Q: The target is the bacterial small ribosomal subunit protein bS6: MNPNKRNYKATFILDNRGKEDSVDQIIEGVKKEIAAVHGEVTAVEQLGRRDFVRVTDDKFPAGVYVQVNFSAPAEATAQLHERLRLNDSVYRALVEKA

The starting design is a 69-residue minibinder: GIIPITVDGRTFTAWADSEYDPAMASFFAFMVAGSKASVEQFRRHLRGRVRDERAIEDALDRYRAWRAQ

The two are predicted to dock like this:
Amino acid sequence: MNPNKRNYKATFILDNRGKEDSVDQIIEGVKKEIAAVHGEVTAVEQLGRRDFVRVTDDKFPAGVYVQVNFSAPAEATAQLHERLRLNDSVYRALVEKA
Amino acid sequence: GIIPITVDGRTFTAWADSEYDPAMASFFAFMVAGSKASVEQFRRHLRGRVRDERAIEDALDRYRAWRAQ
Repeated sequence: MNPNKRNYKATFILDNRGKEDSVDQIIEGVKKEIAAVHGEVTAVEQLGRRDFVRVTDDKFPAGVYVQVNFSAPAEATAQLHERLRLNDSVYRALVEKA
Repeated sequence: GIIPITVDGRTFTAWADSEYDPAMASFFAFMVAGSKASVEQFRRHLRGRVRDERAIEDALDRYRAWRAQ
């Protein structure tokens, strides 16, 4: 047990449209982003596809929702958000203390 | 920047800026939290944080659809 780390739950909304990239491949990338900020993934749960509405689109395209539990230093969550901005497969991320 | 969103006593952080709409970030936080807030309670939440009326109405449309499921 590392007392410097805190437990977090992140919910990722993944956009896998346009290519044959699997959800699993995208999740692997997200796990690497968490590792890059000194996080350790402790659980992954795929919640499945959920529809959402985009402002410029009359359709309700589905996003894939995945929850990841991880432990990380407190400063890691801001760094993670910064990194995820650059990940084209991640539409949104929400992070809370677990 | 990184914004906090508090739903039913739980605080989420999310990235929001001109490209990543804070109204949509709030919608996703309420949905992830499994909130029982009414449409009007969600509207009140958005009005305290979002000035863009179009963004508010778009997020409300999605919230209504989600509540109807």

How does it sit?

A: Every structure and binding effect here is a computed prediction, plausible but unmeasured. The binder's second strand pairs with a target strand, Thr13 hydrogen-bonding to the target's Val95 and His81. Its Phe12, Phe28, Ala29 and Val32 cover a patch around target Leu94. Binder Ile2 and Trp15 lean on a target helix, and binder Arg10 forms a salt bridge with target Glu96.

Q: What if the binder takes Thr13 to Ile, Val32 to Thr and Arg54 to Val?

A: That candidate ranks far worse. Ile13 keeps the backbone pairing with target Val95 but loses the hydrogen bonds to target His81. The more polar Thr32 gives up target Leu94, and position 54 makes no lasting contact either way. Either loss could matter, but neither is isolated.

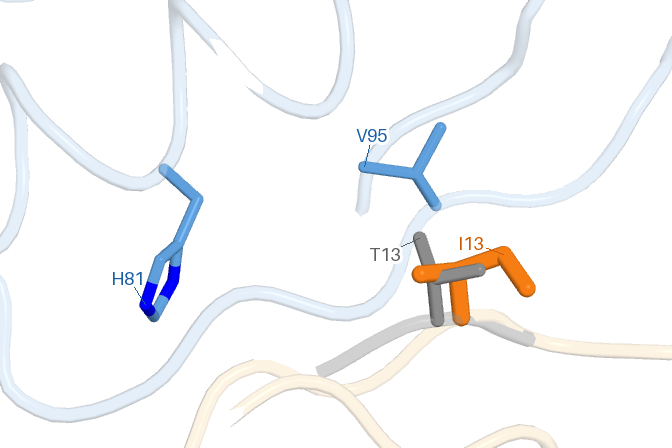
Thr13 to Ile beside target His81 and Val95, with the old side chain gray, the new one orange and target residues blue. Only one of the repeated predictions is pictured each time, with dashes for its possible hydrogen bonds; some don't hold up in repeat predictions, and the text doesn't count them.

Q: And Ser35 to Asn?

A: It is predicted to impair binding. Neither residue at this binder loop position holds on to the target, so contacts do not explain why.

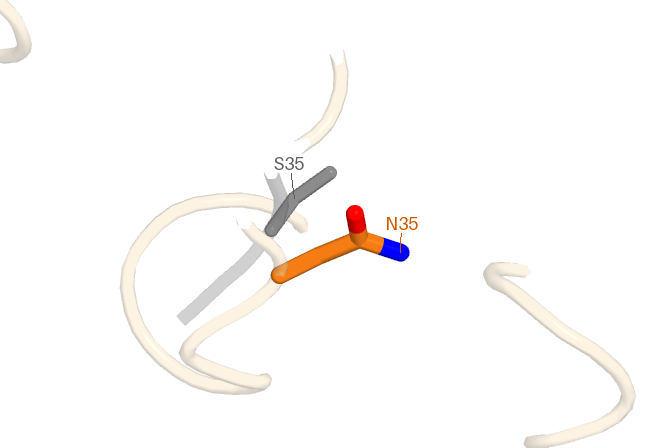
Ser35 to Asn, with no target residue near enough to draw.

Q: How about Ala14 to Tyr with Asp21 to Trp?

A: The predicted effect is strongly negative. Tyr14 rests on target Leu94, which alanine only grazed, but Trp21 loses the hydrogen bond to target Arg92. Binder Trp15 also leaves target His81, and binder Asp58 nears the like-charged target Asp57. The added bulk may unsettle the fit.

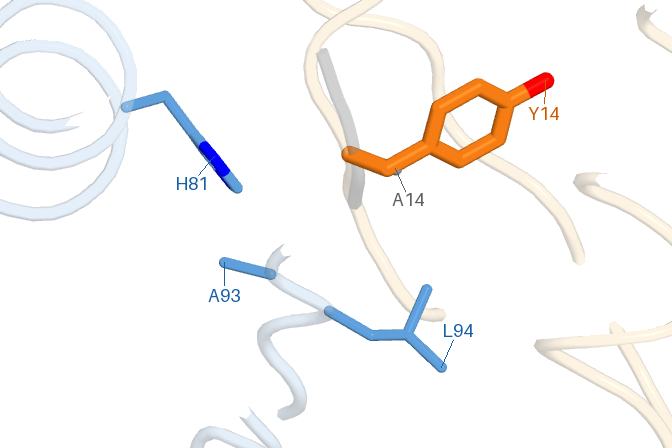
Ala14 to Tyr beside target His81, Ala93 and Leu94.

Q: What do Ala25 to Glu and Asp58 to Ser do?

A: The pair ranks worse. Glu25, in the binder's first helix, gains a salt bridge with target Arg92, while position 58 has no firm contact before or after. The contacts look favorable and leave the drop unexplained.

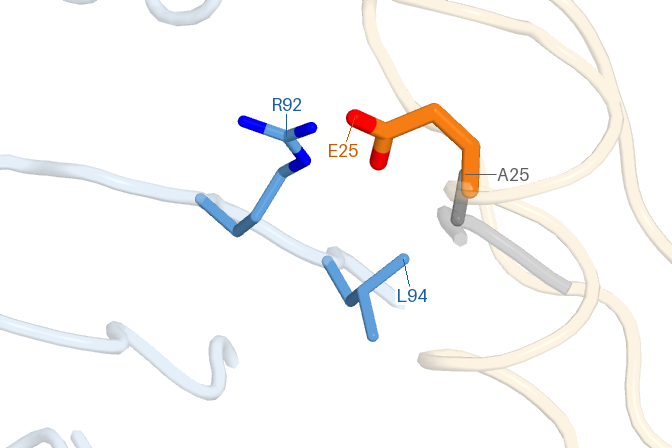
Ala25 to Glu beside target Arg92 and Leu94.

Q: What about Pro22 to Ile?

A: This candidate ranks better and becomes the best design so far. Neither side chain engages the target, but binder Asp21 now forms a salt bridge with target Arg92, and binder Met24 replaces Tyr20 against that arginine. Binder Phe28 also reaches target Thr11. Removing the rigid proline may let the first helix settle differently.

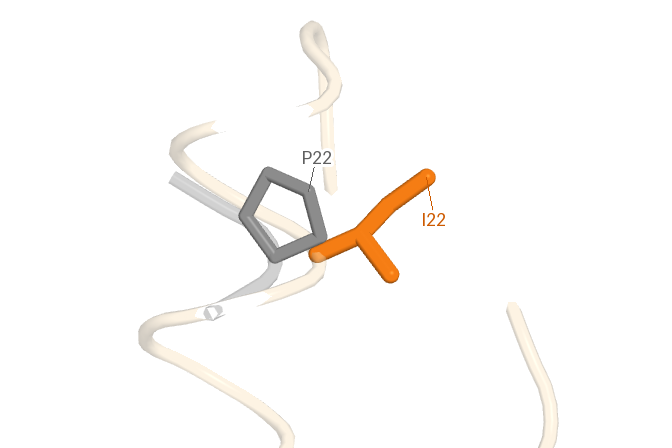
Pro22 to Ile, with no target residue near enough to draw.

Q: With Ile22 in place, what does Arg62 to Glu do?

A: The ranking is about the same, so the swap is set aside. Arg62, in the binder's third helix, only brushed the target. Glu62 forms a salt bridge with target Arg50, lies against Phe52 and Val53, and hydrogen-bonds to the backbone of Val53 and Arg54. An acid suits this basic stretch, though binder Met24 and Met31 lose contact with target Arg92 and Phe52 respectively, perhaps offsetting the gain.

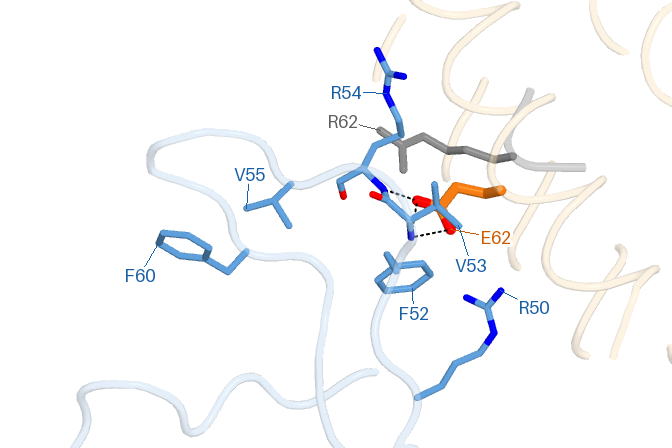
Arg62 to Glu beside target Arg50, Phe52, Val53 and Arg54.

Q: And Ile2 to Val with Asp61 to Asn?

A: The predicted effect is neutral, and neither is kept. The smaller Val2 still reaches target Ala78 and His81, and position 61 has no stable contact in either form.

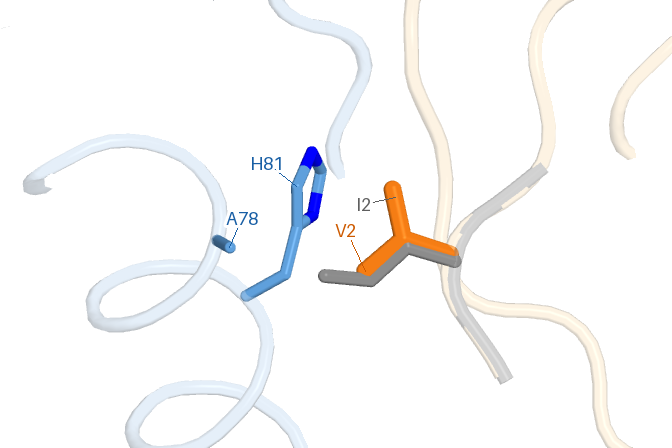
Ile2 to Val beside target Ala78 and His81.

Q: What if Ala25 to Asn accompanies Arg62 to Glu?

A: Together they are predicted to improve binding, and both join the best design so far. Asn25 hydrogen-bonds to target Arg92, which alanine hardly reached, and Glu62 again grips the target from Arg50 to Arg54. Since Glu62 alone changed little, the gain probably comes from Asn25 or from the combination.

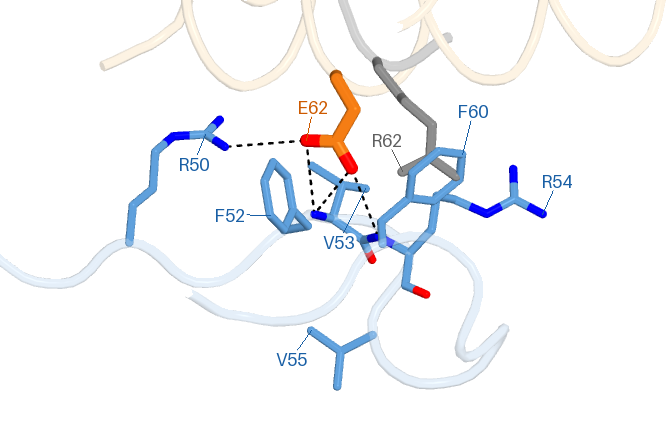
Arg62 to Glu beside target Arg50, Phe52, Val53 and Arg54.

Q: How do Trp15 to Phe, Asp17 to Thr and Tyr20 to His fare?

A: They rank about level and are not adopted. Phe15 keeps target Arg85 but loses His81 and Glu82, Thr17 drops a salt bridge with that arginine, and position 20 stays marginal. This edge of the interface seems tolerant.

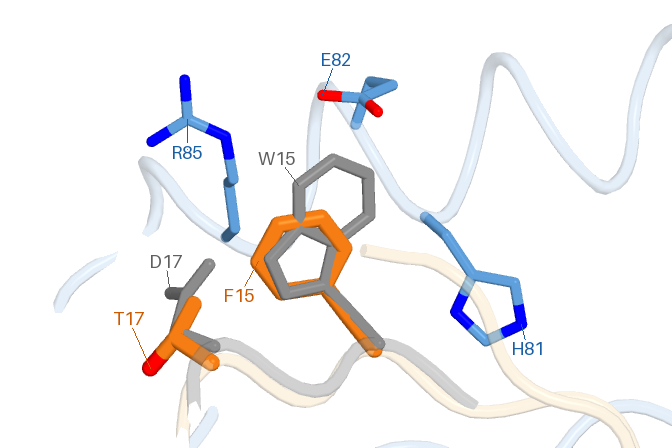
Trp15 to Phe and Asp17 to Thr beside target His81, Glu82 and Arg85.

Q: Ser26 to Thr?

A: It is predicted to bind about as well, and serine stays. Neither residue engages the target, and binder Ala65 slips off target Val53 at no evident cost.

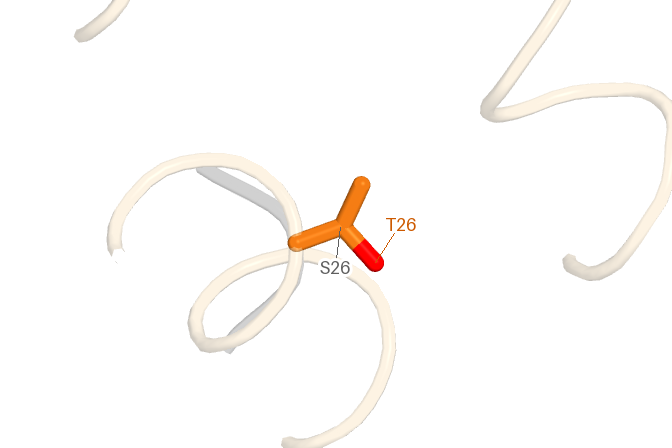
Ser26 to Thr, with no target residue near enough to draw.

Q: What about the binder's Arg54 to Lys?

A: The ranking hardly moves, so arginine remains. It had no lasting contact, and the lysine comes near the target's own Arg54, a like charge, without apparent penalty.

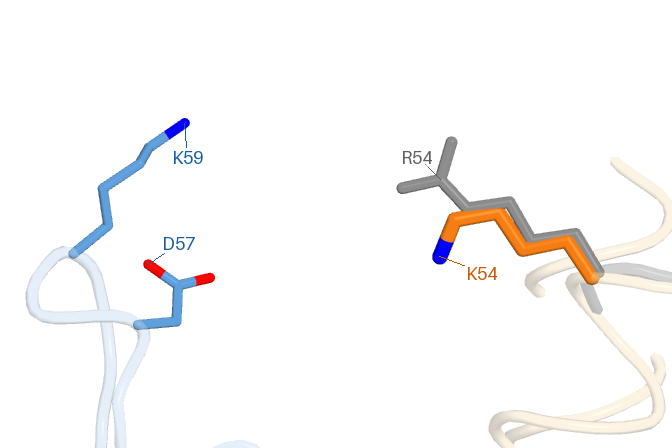
Binder Arg54 to Lys beside target Asp57 and Lys59.

Q: And Asp21 to His?

A: No real change in binding is predicted, and Asp21 stays. Histidine gives up the salt bridge with target Arg92, and binder Asn25 loses its hydrogen bond there too. Neither link appears essential.

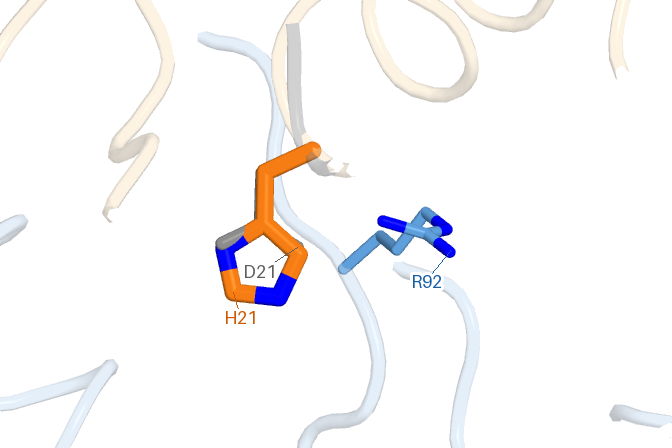
Asp21 to His beside target Arg92.

Q: What does Asn25 to Asp do?

A: Its predicted effect is negligible, so Asn25 is retained. The hydrogen bond to target Arg92 becomes a salt bridge, but as with Glu25, the charge brings no visible benefit.

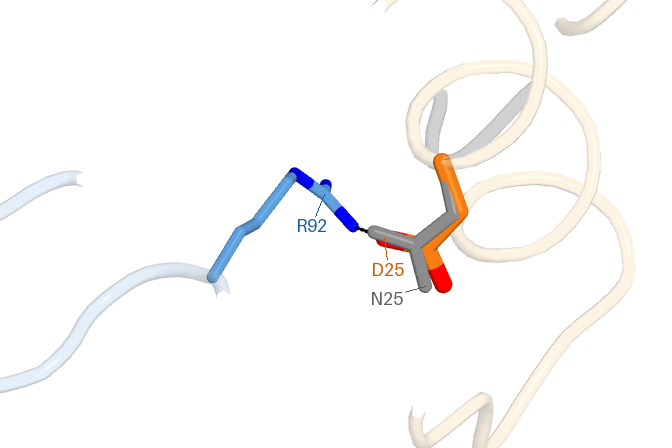
Asn25 to Asp beside target Arg92.

Q: How about Asn25 to Ser, Phe27 to Tyr and Arg54 to Glu in the binder?

A: This candidate ranks much the same and is not carried forward. Ser25 loses the hydrogen bond to target Arg92, and position 54 still holds nothing. Target Arg50 gains hydrogen bonds from binder Tyr27 and Gln69 but loses its salt bridge with binder Glu62, so the changes may cancel.

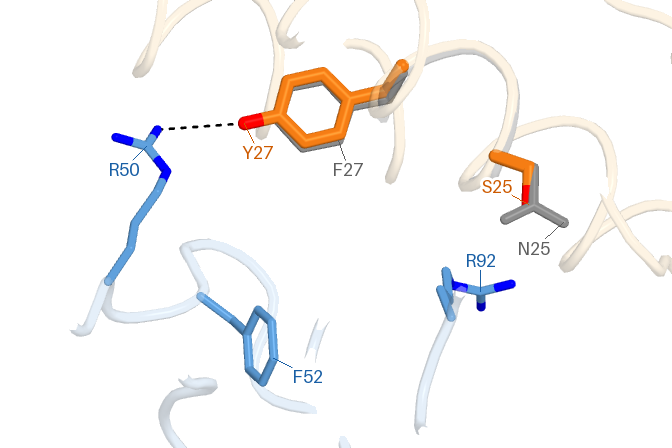
Asn25 to Ser and Phe27 to Tyr beside target Arg50, Phe52 and Arg92.

Q: What happens with Trp15 to Gln, Lys36 to Arg and His45 to Phe?

A: The candidate is predicted to bind better and becomes the best design so far. Tryptophan lay against target His81, Glu82 and Arg85, whereas Gln15 hydrogen-bonds to the latter two. An amide both donates and accepts hydrogen bonds, which suits an acid beside a base. Binder positions 36 and 45 stay clear of the target, but could contribute through the fold, so Gln15 cannot take sole credit.

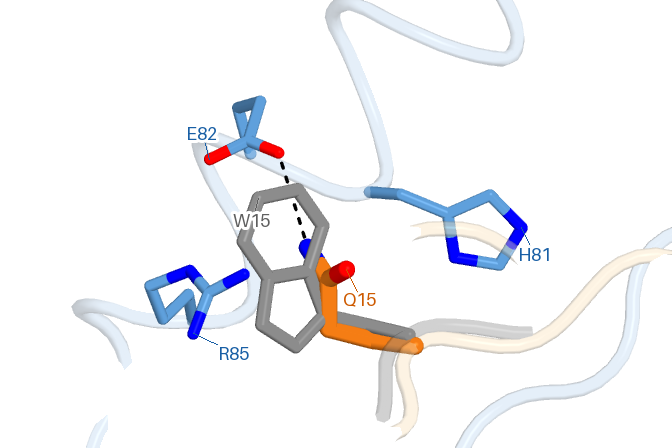
Trp15 to Gln beside target His81, Glu82 and Arg85.

Q: And Phe28 to Trp with Ala29 to Tyr?

A: The predicted effect is negative. Trp28 hydrogen-bonds to target Tyr65 and reaches Phe52 and Tyr91, but leaves Thr11, Ala93 and Leu94. Tyr29 trades target Leu94 for a hydrogen bond to Glu96. Binder Val32 also loses Leu94, and binder Asn25 shifts from target Arg92 onto that leucine. The larger rings may disturb the close nonpolar fit.

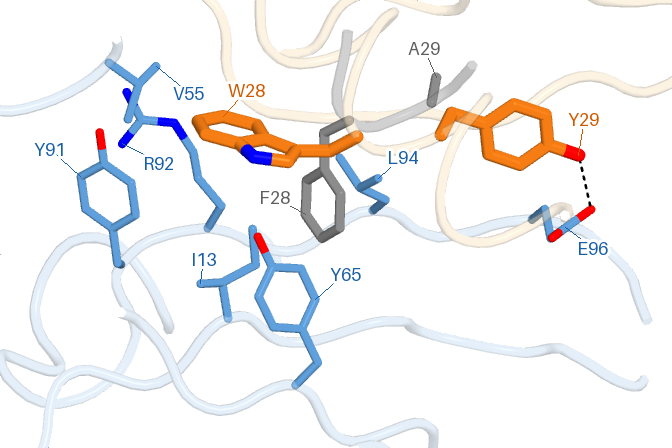
Phe28 to Trp and Ala29 to Tyr beside target Ile13, Tyr65, Arg92, Leu94 and Glu96.

Q: What about Phe28 to Leu?

A: It ranks about the same, and Phe28 stays. Leucine loses target Thr11, Tyr65, Arg92 and Ala93 but keeps Ile13 and Leu94, suggesting that covering these nonpolar residues is enough.

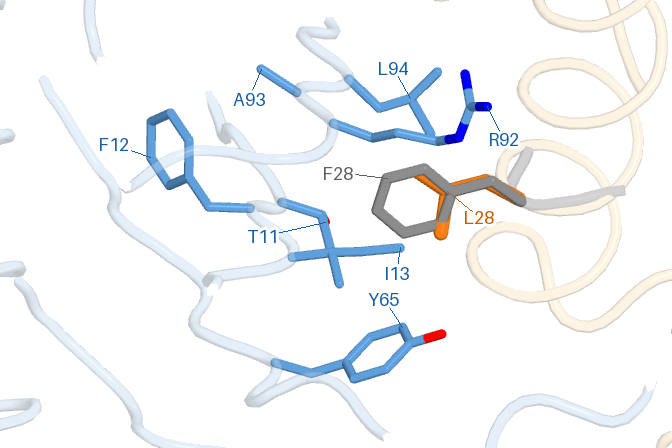
Phe28 to Leu beside target Thr11, Ile13, Tyr65, Arg92 and Leu94.

Q: Which design is best overall?

A: The one carrying Trp15 to Gln, Pro22 to Ile, Ala25 to Asn, Lys36 to Arg, His45 to Phe and Arg62 to Glu. It ranks far better than the start, with a confidently predicted interface.

Its sequence is: GIIPITVDGRTFTAQADSEYDIAMNSFFAFMVAGSRASVEQFRRFLRGRVRDERAIEDALDEYRAWRAQ

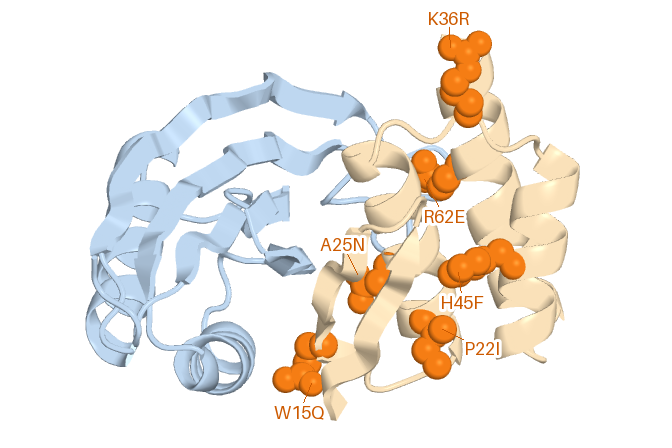
The final complex, with the target pale blue, the binder pale orange and side chains that differ from the start as orange spheres.

Q: What does this target want from a binder?

A: The predictions favor a strand paired with target Val95, with binder Thr13 hydrogen-bonding to His81, and nonpolar cover for target Leu94 from binder Phe12, Ala29, Val32 and Phe or Leu at 28. They also favor Ile over Pro at binder position 22, near the start of the first helix.

Around that core, the favored design offers polar partners: Gln15 for target Glu82 and Arg85, Asp21 and Asn25 for target Arg92, and Glu62 for the target's stretch from Arg50 to Arg54. Several of these links can be lost with little predicted cost, and an extra salt bridge does not guarantee a gain.

The predictions argue against Asn at binder position 35, large aromatic pairs at 14 and 21 or at 28 and 29, and giving up Thr13 and Val32 together, though the evidence on those pairs comes only from combined swaps.